# Pairing a minibinder with a strand of a family I36 peptidase inhibitor

An exposed β-strand offers backbone hydrogen bonds, but water already satisfies them. A binder must replace that water while fitting its side chains among the greasy and polar groups nearby. Here the strand belongs to a family I36 peptidase inhibitor from Micrococcaceae, and its partner is a 63-residue minibinder.

Target sequence: MRVFKAGLMTVAAAFAGIAGVATPAQAATGWDRCEVGYFCAFTGPNGTGVIAQYKVGDPDLSDGIGPTGMDDNIESIWNRTGSMWAVHRQIGGQQGWAMGAGAKLGYLGDFANRISVITRY

Starting binder: MSQKNFNLLMRLIREYFKGNPGVIIKFNFEEPESLDGLDLTFEHKDKTRVRSFKELIELIEAQ

Co-folded model of the target and the binder:
Amino acid sequence: MRVFKAGLMTVAAAFAGIAGVATPAQAATGWDRCEVGYFCAFTGPNGTGVIAQYKVGDPDLSDGIGPTGMDDNIESIWNRTGSMWAVHRQIGGQQGWAMGAGAKLGYLGDFANRISVITRY
Amino acid sequence: MSQKNFNLLMRLIREYFKGNPGVIIKFNFEEPESLDGLDLTFEHKDKTRVRSFKELIELIEAQ
């Protein structure tokens, strides 16, 4: 790959983390972005995509208070706190998942992209 | 549902988690007219189902 040729910078395959690698290891990957002491939500499966870290809950992921972009967009979660948390499909809804301390879930099944409430207990 | 019954459910689930860290319980707690309206699935126990507060209490006491 050469950046300066008069020809086209073809195949920015360089985006693939090859070396030269035009795509460095991005901070947008991996479970390890979830720091100890946080409840983490990810927009992709298995800790991929955009991360949000919560110390307290968010009773309405759509209201612009707290981390943004997570309402109906969560595909994996990790509770790295010592507390129980719950996630719910709807504000005020009675359907959810209770998650014990340390719970880690790479796929959310029917809850993927449907979580709108996160509560810490 | 009364907030009281939901708070009781969360307290009981928290007691369960003291002996079972790192696990997930799926719940559907419609505004039930009685304490027999639970629908809990314990993902780590071969999807064991619990249908009442009494059953949940018995499970906690057995651990």

Binder residues 22–29 run along target residues 94–101, while the binder's first helix covers a patch around target M84. All structures and outcomes are computed: statements about binding describe predicted interface quality, untested by experiment. Each design is made from, and compared with, the best so far, called the reference. Replacements are always in the binder.

## The paired strand and the helix beside it

Design 1. Binder loop residue F29 makes a backbone hydrogen bond with target Q94. Does F29A improve predicted affinity?

Result: No, predicted affinity drops sharply, and the starting binder remains the reference. The variant cannot be placed reliably on the target. Alanine can make the same backbone bond, so that contact does not explain the loss.

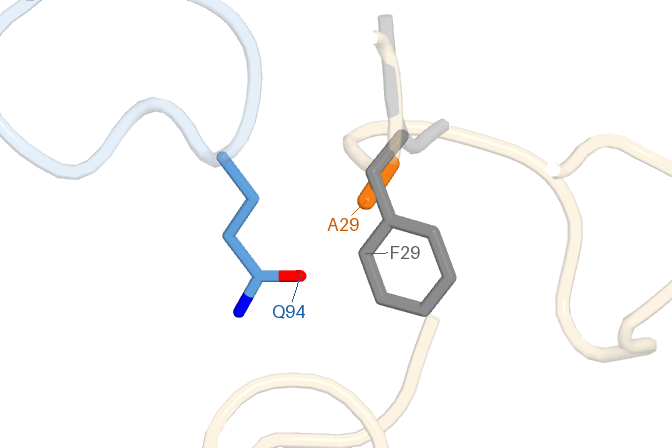
F29A beside target Q94, with the old side chain gray, the new one orange and target residues blue. Dashes in these pictures mark polar contacts in a single prediction; the text follows the consensus of the predictions, so the two can differ.

Design 2. Binder strand residue I24 rests against target W97, M99, A103 and L105. How would you characterise the modelled outcome of I24A?

Result: Greatly improved predicted binding, and I24A is carried forward. Alanine touches only W97 and L105, but binder K26 gains a salt bridge to target D110 and contact with F111, while binder E43 reaches target L105. The smaller side chain probably lets its neighbours settle closer.

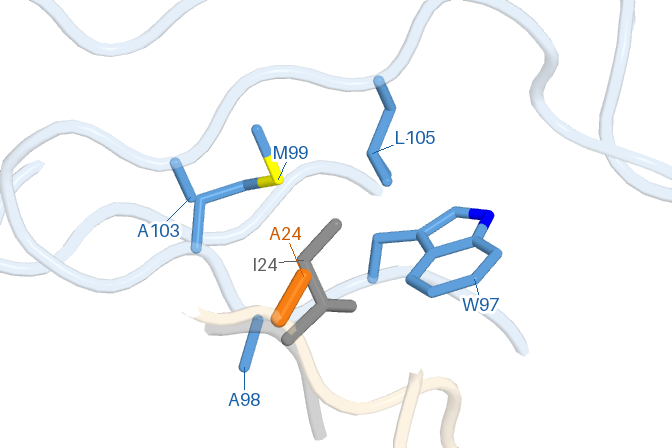
I24A among target W97, M99, A103 and L105.

Design 3. Binder helix residues I13 and F17 both touch target M84 and A98, with F17 also reaching M99 and G100. Binder F27 lies against target H88 and Q95 through A98, pairing its backbone with G96. Is the target expected to be bound less tightly after I13V, F17Y and F27A?

Result: Yes, far less tightly in the prediction, so the reference stays. No dependable bound arrangement emerges. Losing the broad F27 ring is a plausible cause, although the three replacements cannot be separated.

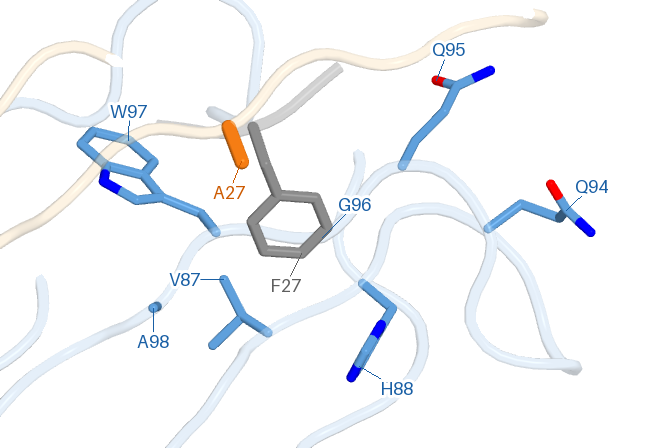
F27A facing target H88 and Q94 through A98.

Design 4. On the binder helix, F6 touches target G93, and R14 lies against target Y121 and hydrogen-bonds to its backbone. Binder loop residue D46 has no lasting target contact. True or false: the variant with F6S, R14N and D46G is predicted to bind less tightly than the reference.

Result: False; it is predicted to bind more tightly, and all three replacements enter the reference. S6 and G46 make no persistent target contact, N14 meets target M84, and binder E30 gains packing and a hydrogen bond with target Q95. The binder may have shifted favorably, but no single replacement can take credit.

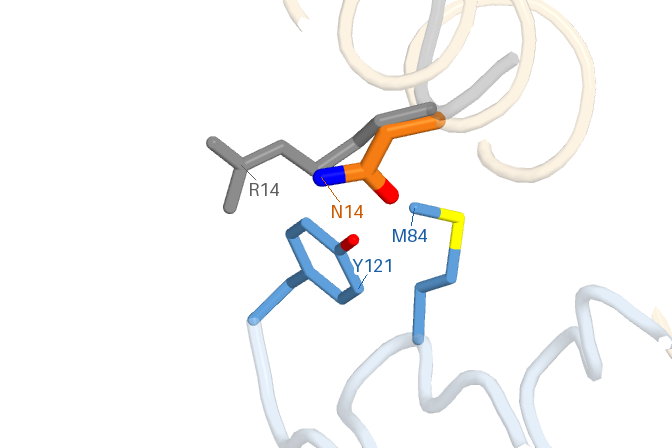
R14N near target M84 and Y121.

Design 5. Binder I13 contacts target M84 and A98, while binder I25 pairs its backbone with A98. Do I13V and I25T improve computed affinity?

Result: No, computed affinity falls steeply, and neither is kept. V13 only grazes its partners, while T25 retains the backbone bond. Binder A24 gains contact with target M99, and binder E30 loses its packing against target Q95. Thinner packing at 13 or added polarity at 25 could be responsible.

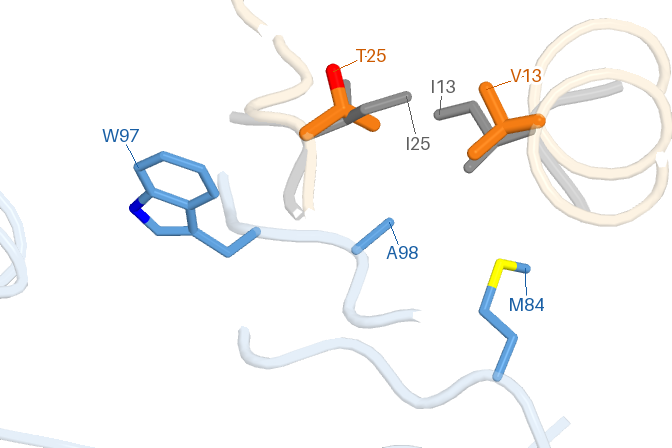
I25T and I13V with target M84, W97 and A98.

Design 6. Binder V23 bonds through its backbone to target G100, and binder A24 touches target W97 and L105. What binding outcome do you expect from V23W and A24Y?

Result: Impaired predicted binding, leaving the reference unchanged. W23 keeps the backbone bond, and Y24 adds target M99 and A103, as isoleucine did. However, binder M10 loses target M84, and binder E43 loses target L105. Bulk at 24 may again hold other residues away, though W23 could contribute.

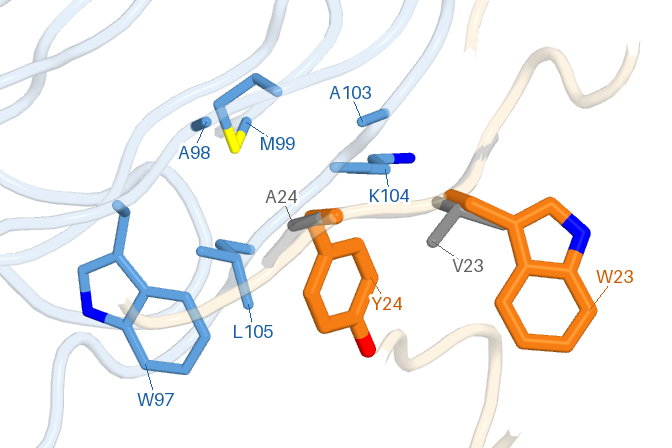
A24Y and V23W beside target W97, M99, A103 and L105.

## The glutamine-rich patch and adjoining strand

Design 7. Binder loop residue E30 hydrogen-bonds to target Q90 and Q95 and leans against the latter. Will the modelled hold on the target be looser after E30N?

Result: No, predicted binding is about equally tight, and E30 stays. The shorter asparagine merely brushes target Q94 and Q95. The lost hydrogen bonds probably offer little advantage over bonds to water.

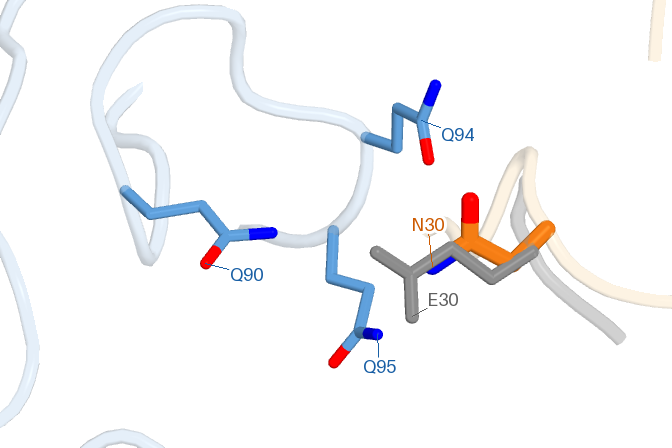
E30N near target Q90, Q94 and Q95.

Design 8. Binder N14 touches target M84, binder F29 packs and pairs with target Q94, and binder E30 bonds to target Q90 and Q95. True or false: N14Q, F29I and E30A together weaken predicted binding.

Result: False; predicted binding is roughly equal, and the reference stands. Q14 and I29 preserve the earlier contacts, while A30 only skims target Q94 and Q95. Again, the glutamate appears dispensable.

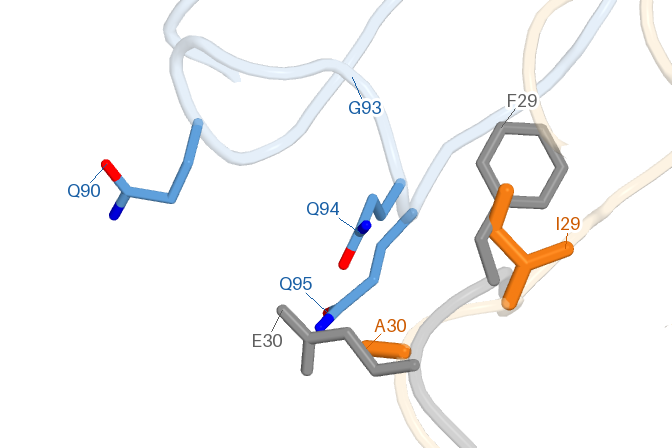
E30A and F29I with target Q90, G93, Q94 and Q95.

Design 9. Binder V23 and I25 make backbone bonds with target G100 and A98, respectively, and binder E30 engages target Q90 and Q95. Do V23Q, I25V and E30Q raise expected affinity?

Result: No, expected affinity drops greatly, and none is retained. Both backbone bonds survive, but Q30 has no stable target contact and binder E43 loses target L105. Since position 30 tolerates other replacements, suspicion falls on 23 or 25, whose side chains may support the strand's position.

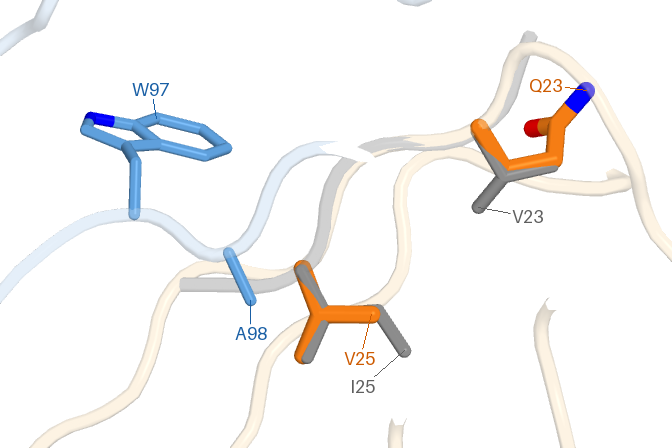
V23Q and I25V alongside target W97 and A98.

## Side chains along the strand and its loop

Design 10. Binder K26 lies against target W97 and F111 and forms a salt bridge with D110. Characterise the predicted outcome of K26E.

Result: Severely impaired predicted binding, so K26 remains. Glutamate still touches both rings but loses the salt bridge. Its negative charge probably repels target D110.

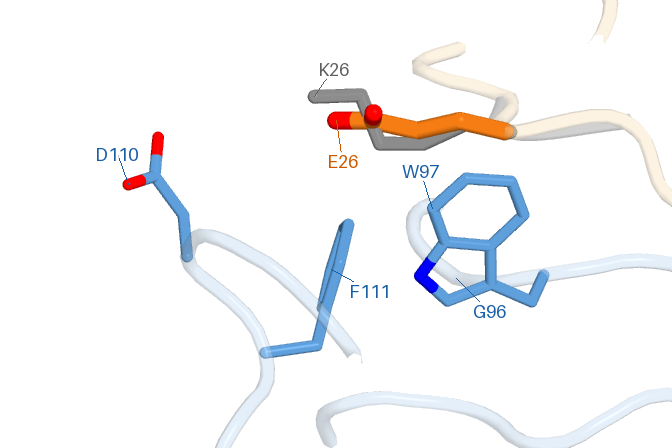
K26E among target W97, D110 and F111.

Design 11. Binder S6 has no consistent target partner, while binder F29 packs against target Q94 and bonds to its backbone. Is the target predicted to be held less tightly after S6F and F29A?

Result: No, more tightly in the model, and both join the reference. F6 contacts target H88 and Q94, and A29 keeps the backbone bond. Binder E30 trades its hydrogen bond to target Q95 for one to the Q94 backbone.

The restored ring may help, yet design 1 also has F6 and A29 and fares badly. The two differ at binder positions 14, 24 and 46, suggesting that tolerance of A29 depends on the rest of the binder.

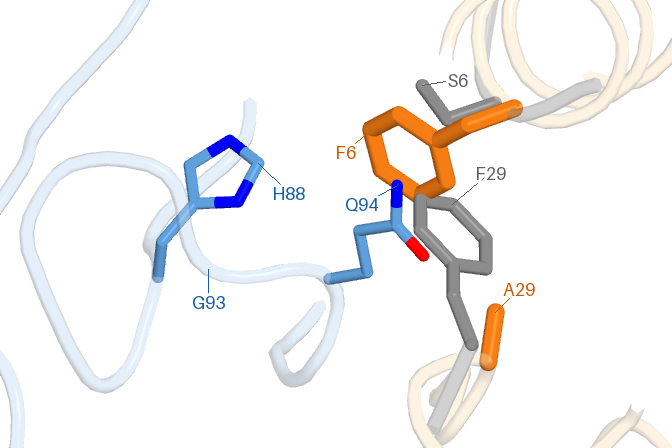
F29A and S6F near target H88, G93 and Q94.

Design 12. The backbone of binder M1 bonds to target Q94, binder K26 engages target W97, F111 and D110, and binder N28 touches target Q95. True or false: the M1Q, K26Y and N28D variant has weaker computed binding than the reference.

Result: False; computed binding is about level, and none is adopted. Q1 keeps its bond. Y26 lacks the salt bridge but contacts target Q95, G96, W97 and F111. Both Y26 and D28 hydrogen-bond to Q95, against which binder E30 no longer packs. The new contacts may offset the losses.

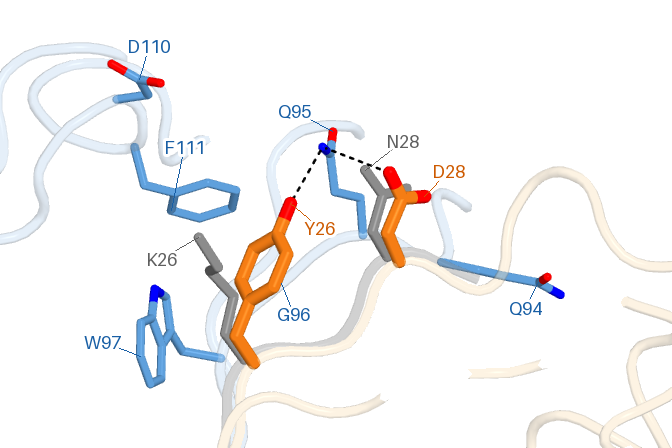
K26Y and N28D with target Q95, W97, D110 and F111.

Design 13. Binder K26 still spans target W97 and F111 to reach D110. Does K26R improve predicted affinity?

Result: No, predicted affinity is steady, and lysine stays. Arginine preserves the ring contacts and salt bridge, so either long, positive side chain seems suitable.

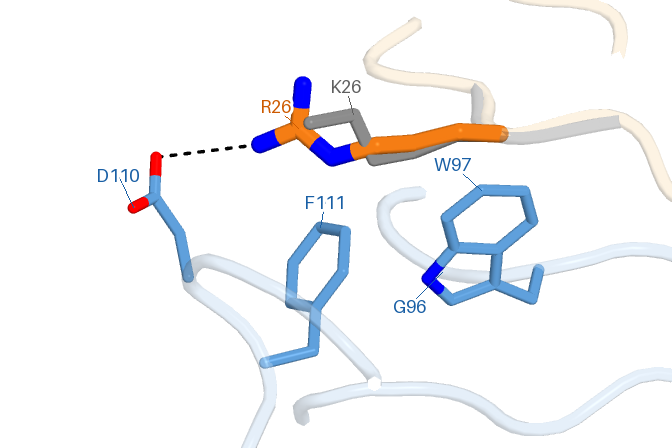
K26R beside target W97, D110 and F111.

## The helix face

Design 14. Binder M10 rests on target M84 and Y121. What is the modelled binding outcome of M10F?

Result: Essentially unchanged modelled binding, and M10 is retained. Phenylalanine keeps target Y121 and exchanges M84 for A86, apparently an even trade of hydrophobic contacts.

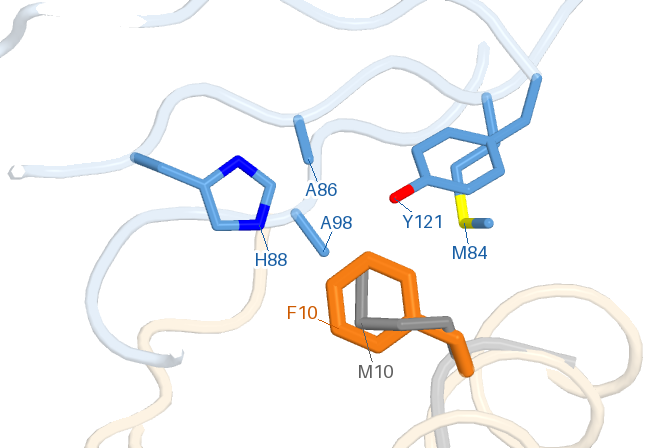
M10F among target M84, A86 and Y121.

Design 15. Binder I13 sits against target M84 and A98. Will I13F loosen predicted binding?

Result: No, predicted binding is about as tight, and I13 remains. The ring touches the same residues, suggesting room for extra bulk but little reward for it.

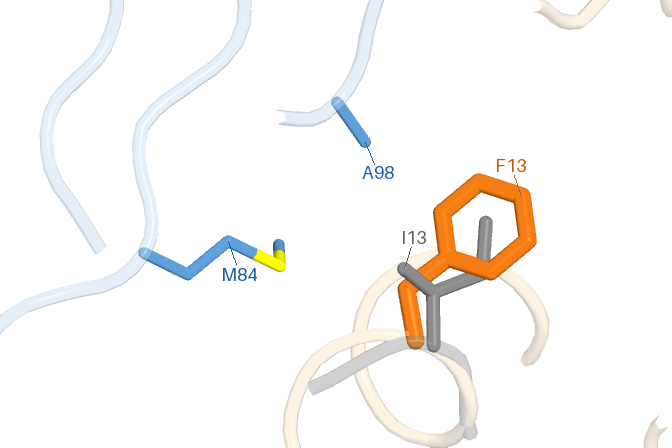
I13F against target M84 and A98.

Design 16. Binder F6 touches target H88 and Q94, binder I13 touches target M84 and A98, and binder N14 also meets M84. True or false: the F6I, I13F and N14S variant is expected to bind less tightly.

Result: False; expected binding is similar, and the reference holds. I6 retains only Q94, F13 keeps both partners, and S14 scarcely reaches M84. Binder F27 loses target H88 and A98, while binder E30 switches its bond from target Q94 to Q95. The contacts do not explain why these losses cost so little.

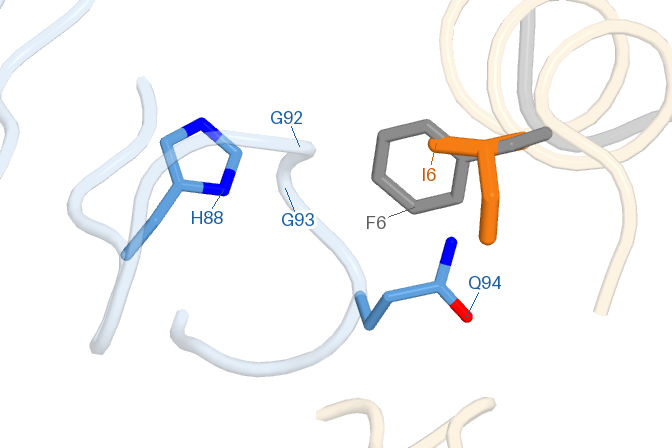
F6I near target H88, G93 and Q94.

## The whole interface

Design 11 is the best overall, with far better predicted binding than the start. It carries R14N, I24A, F29A and D46G.

Final binder: MSQKNFNLLMRLINEYFKGNPGVAIKFNAEEPESLDGLDLTFEHKGKTRVRSFKELIELIEAQ

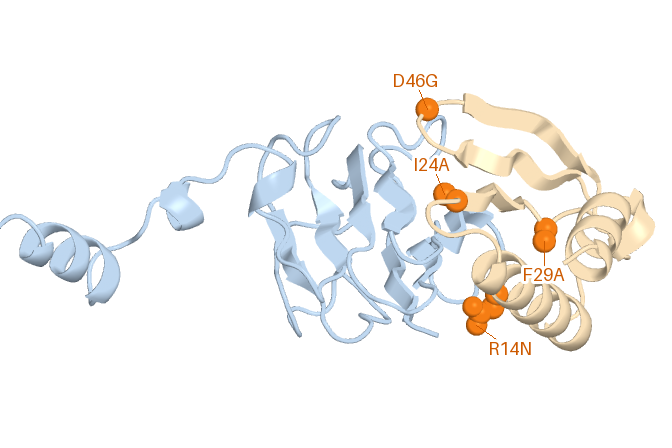
The final complex, with the target pale blue, the binder pale orange and side chains that differ from the start shown as orange spheres.

The predictions favor a binder whose backbone at positions 22, 23, 25, 27 and 29 pairs with the target strand and its flanking loops. Along that segment they favor small alanine at 24, a broad phenylalanine at 27, and lysine or arginine at 26 facing target D110. Tyrosine at 26 also serves, at least alongside Q1 and D28.

On the binder helix, hydrophobic residues at 10, 13 and 17 cover the patch around target M84, with phenylalanine tolerated at 10 or 13. Binder positions 6, 14 and 30 accept more variety, while alanine at 29 depends on context.

The clearest things to avoid in the binder are negative charge at 26 and bulk at 24. Shrinking I13 or replacing F17, V23, I25 or F27 also accompanies weaker predicted binding, although each of those warnings rests on combined replacements.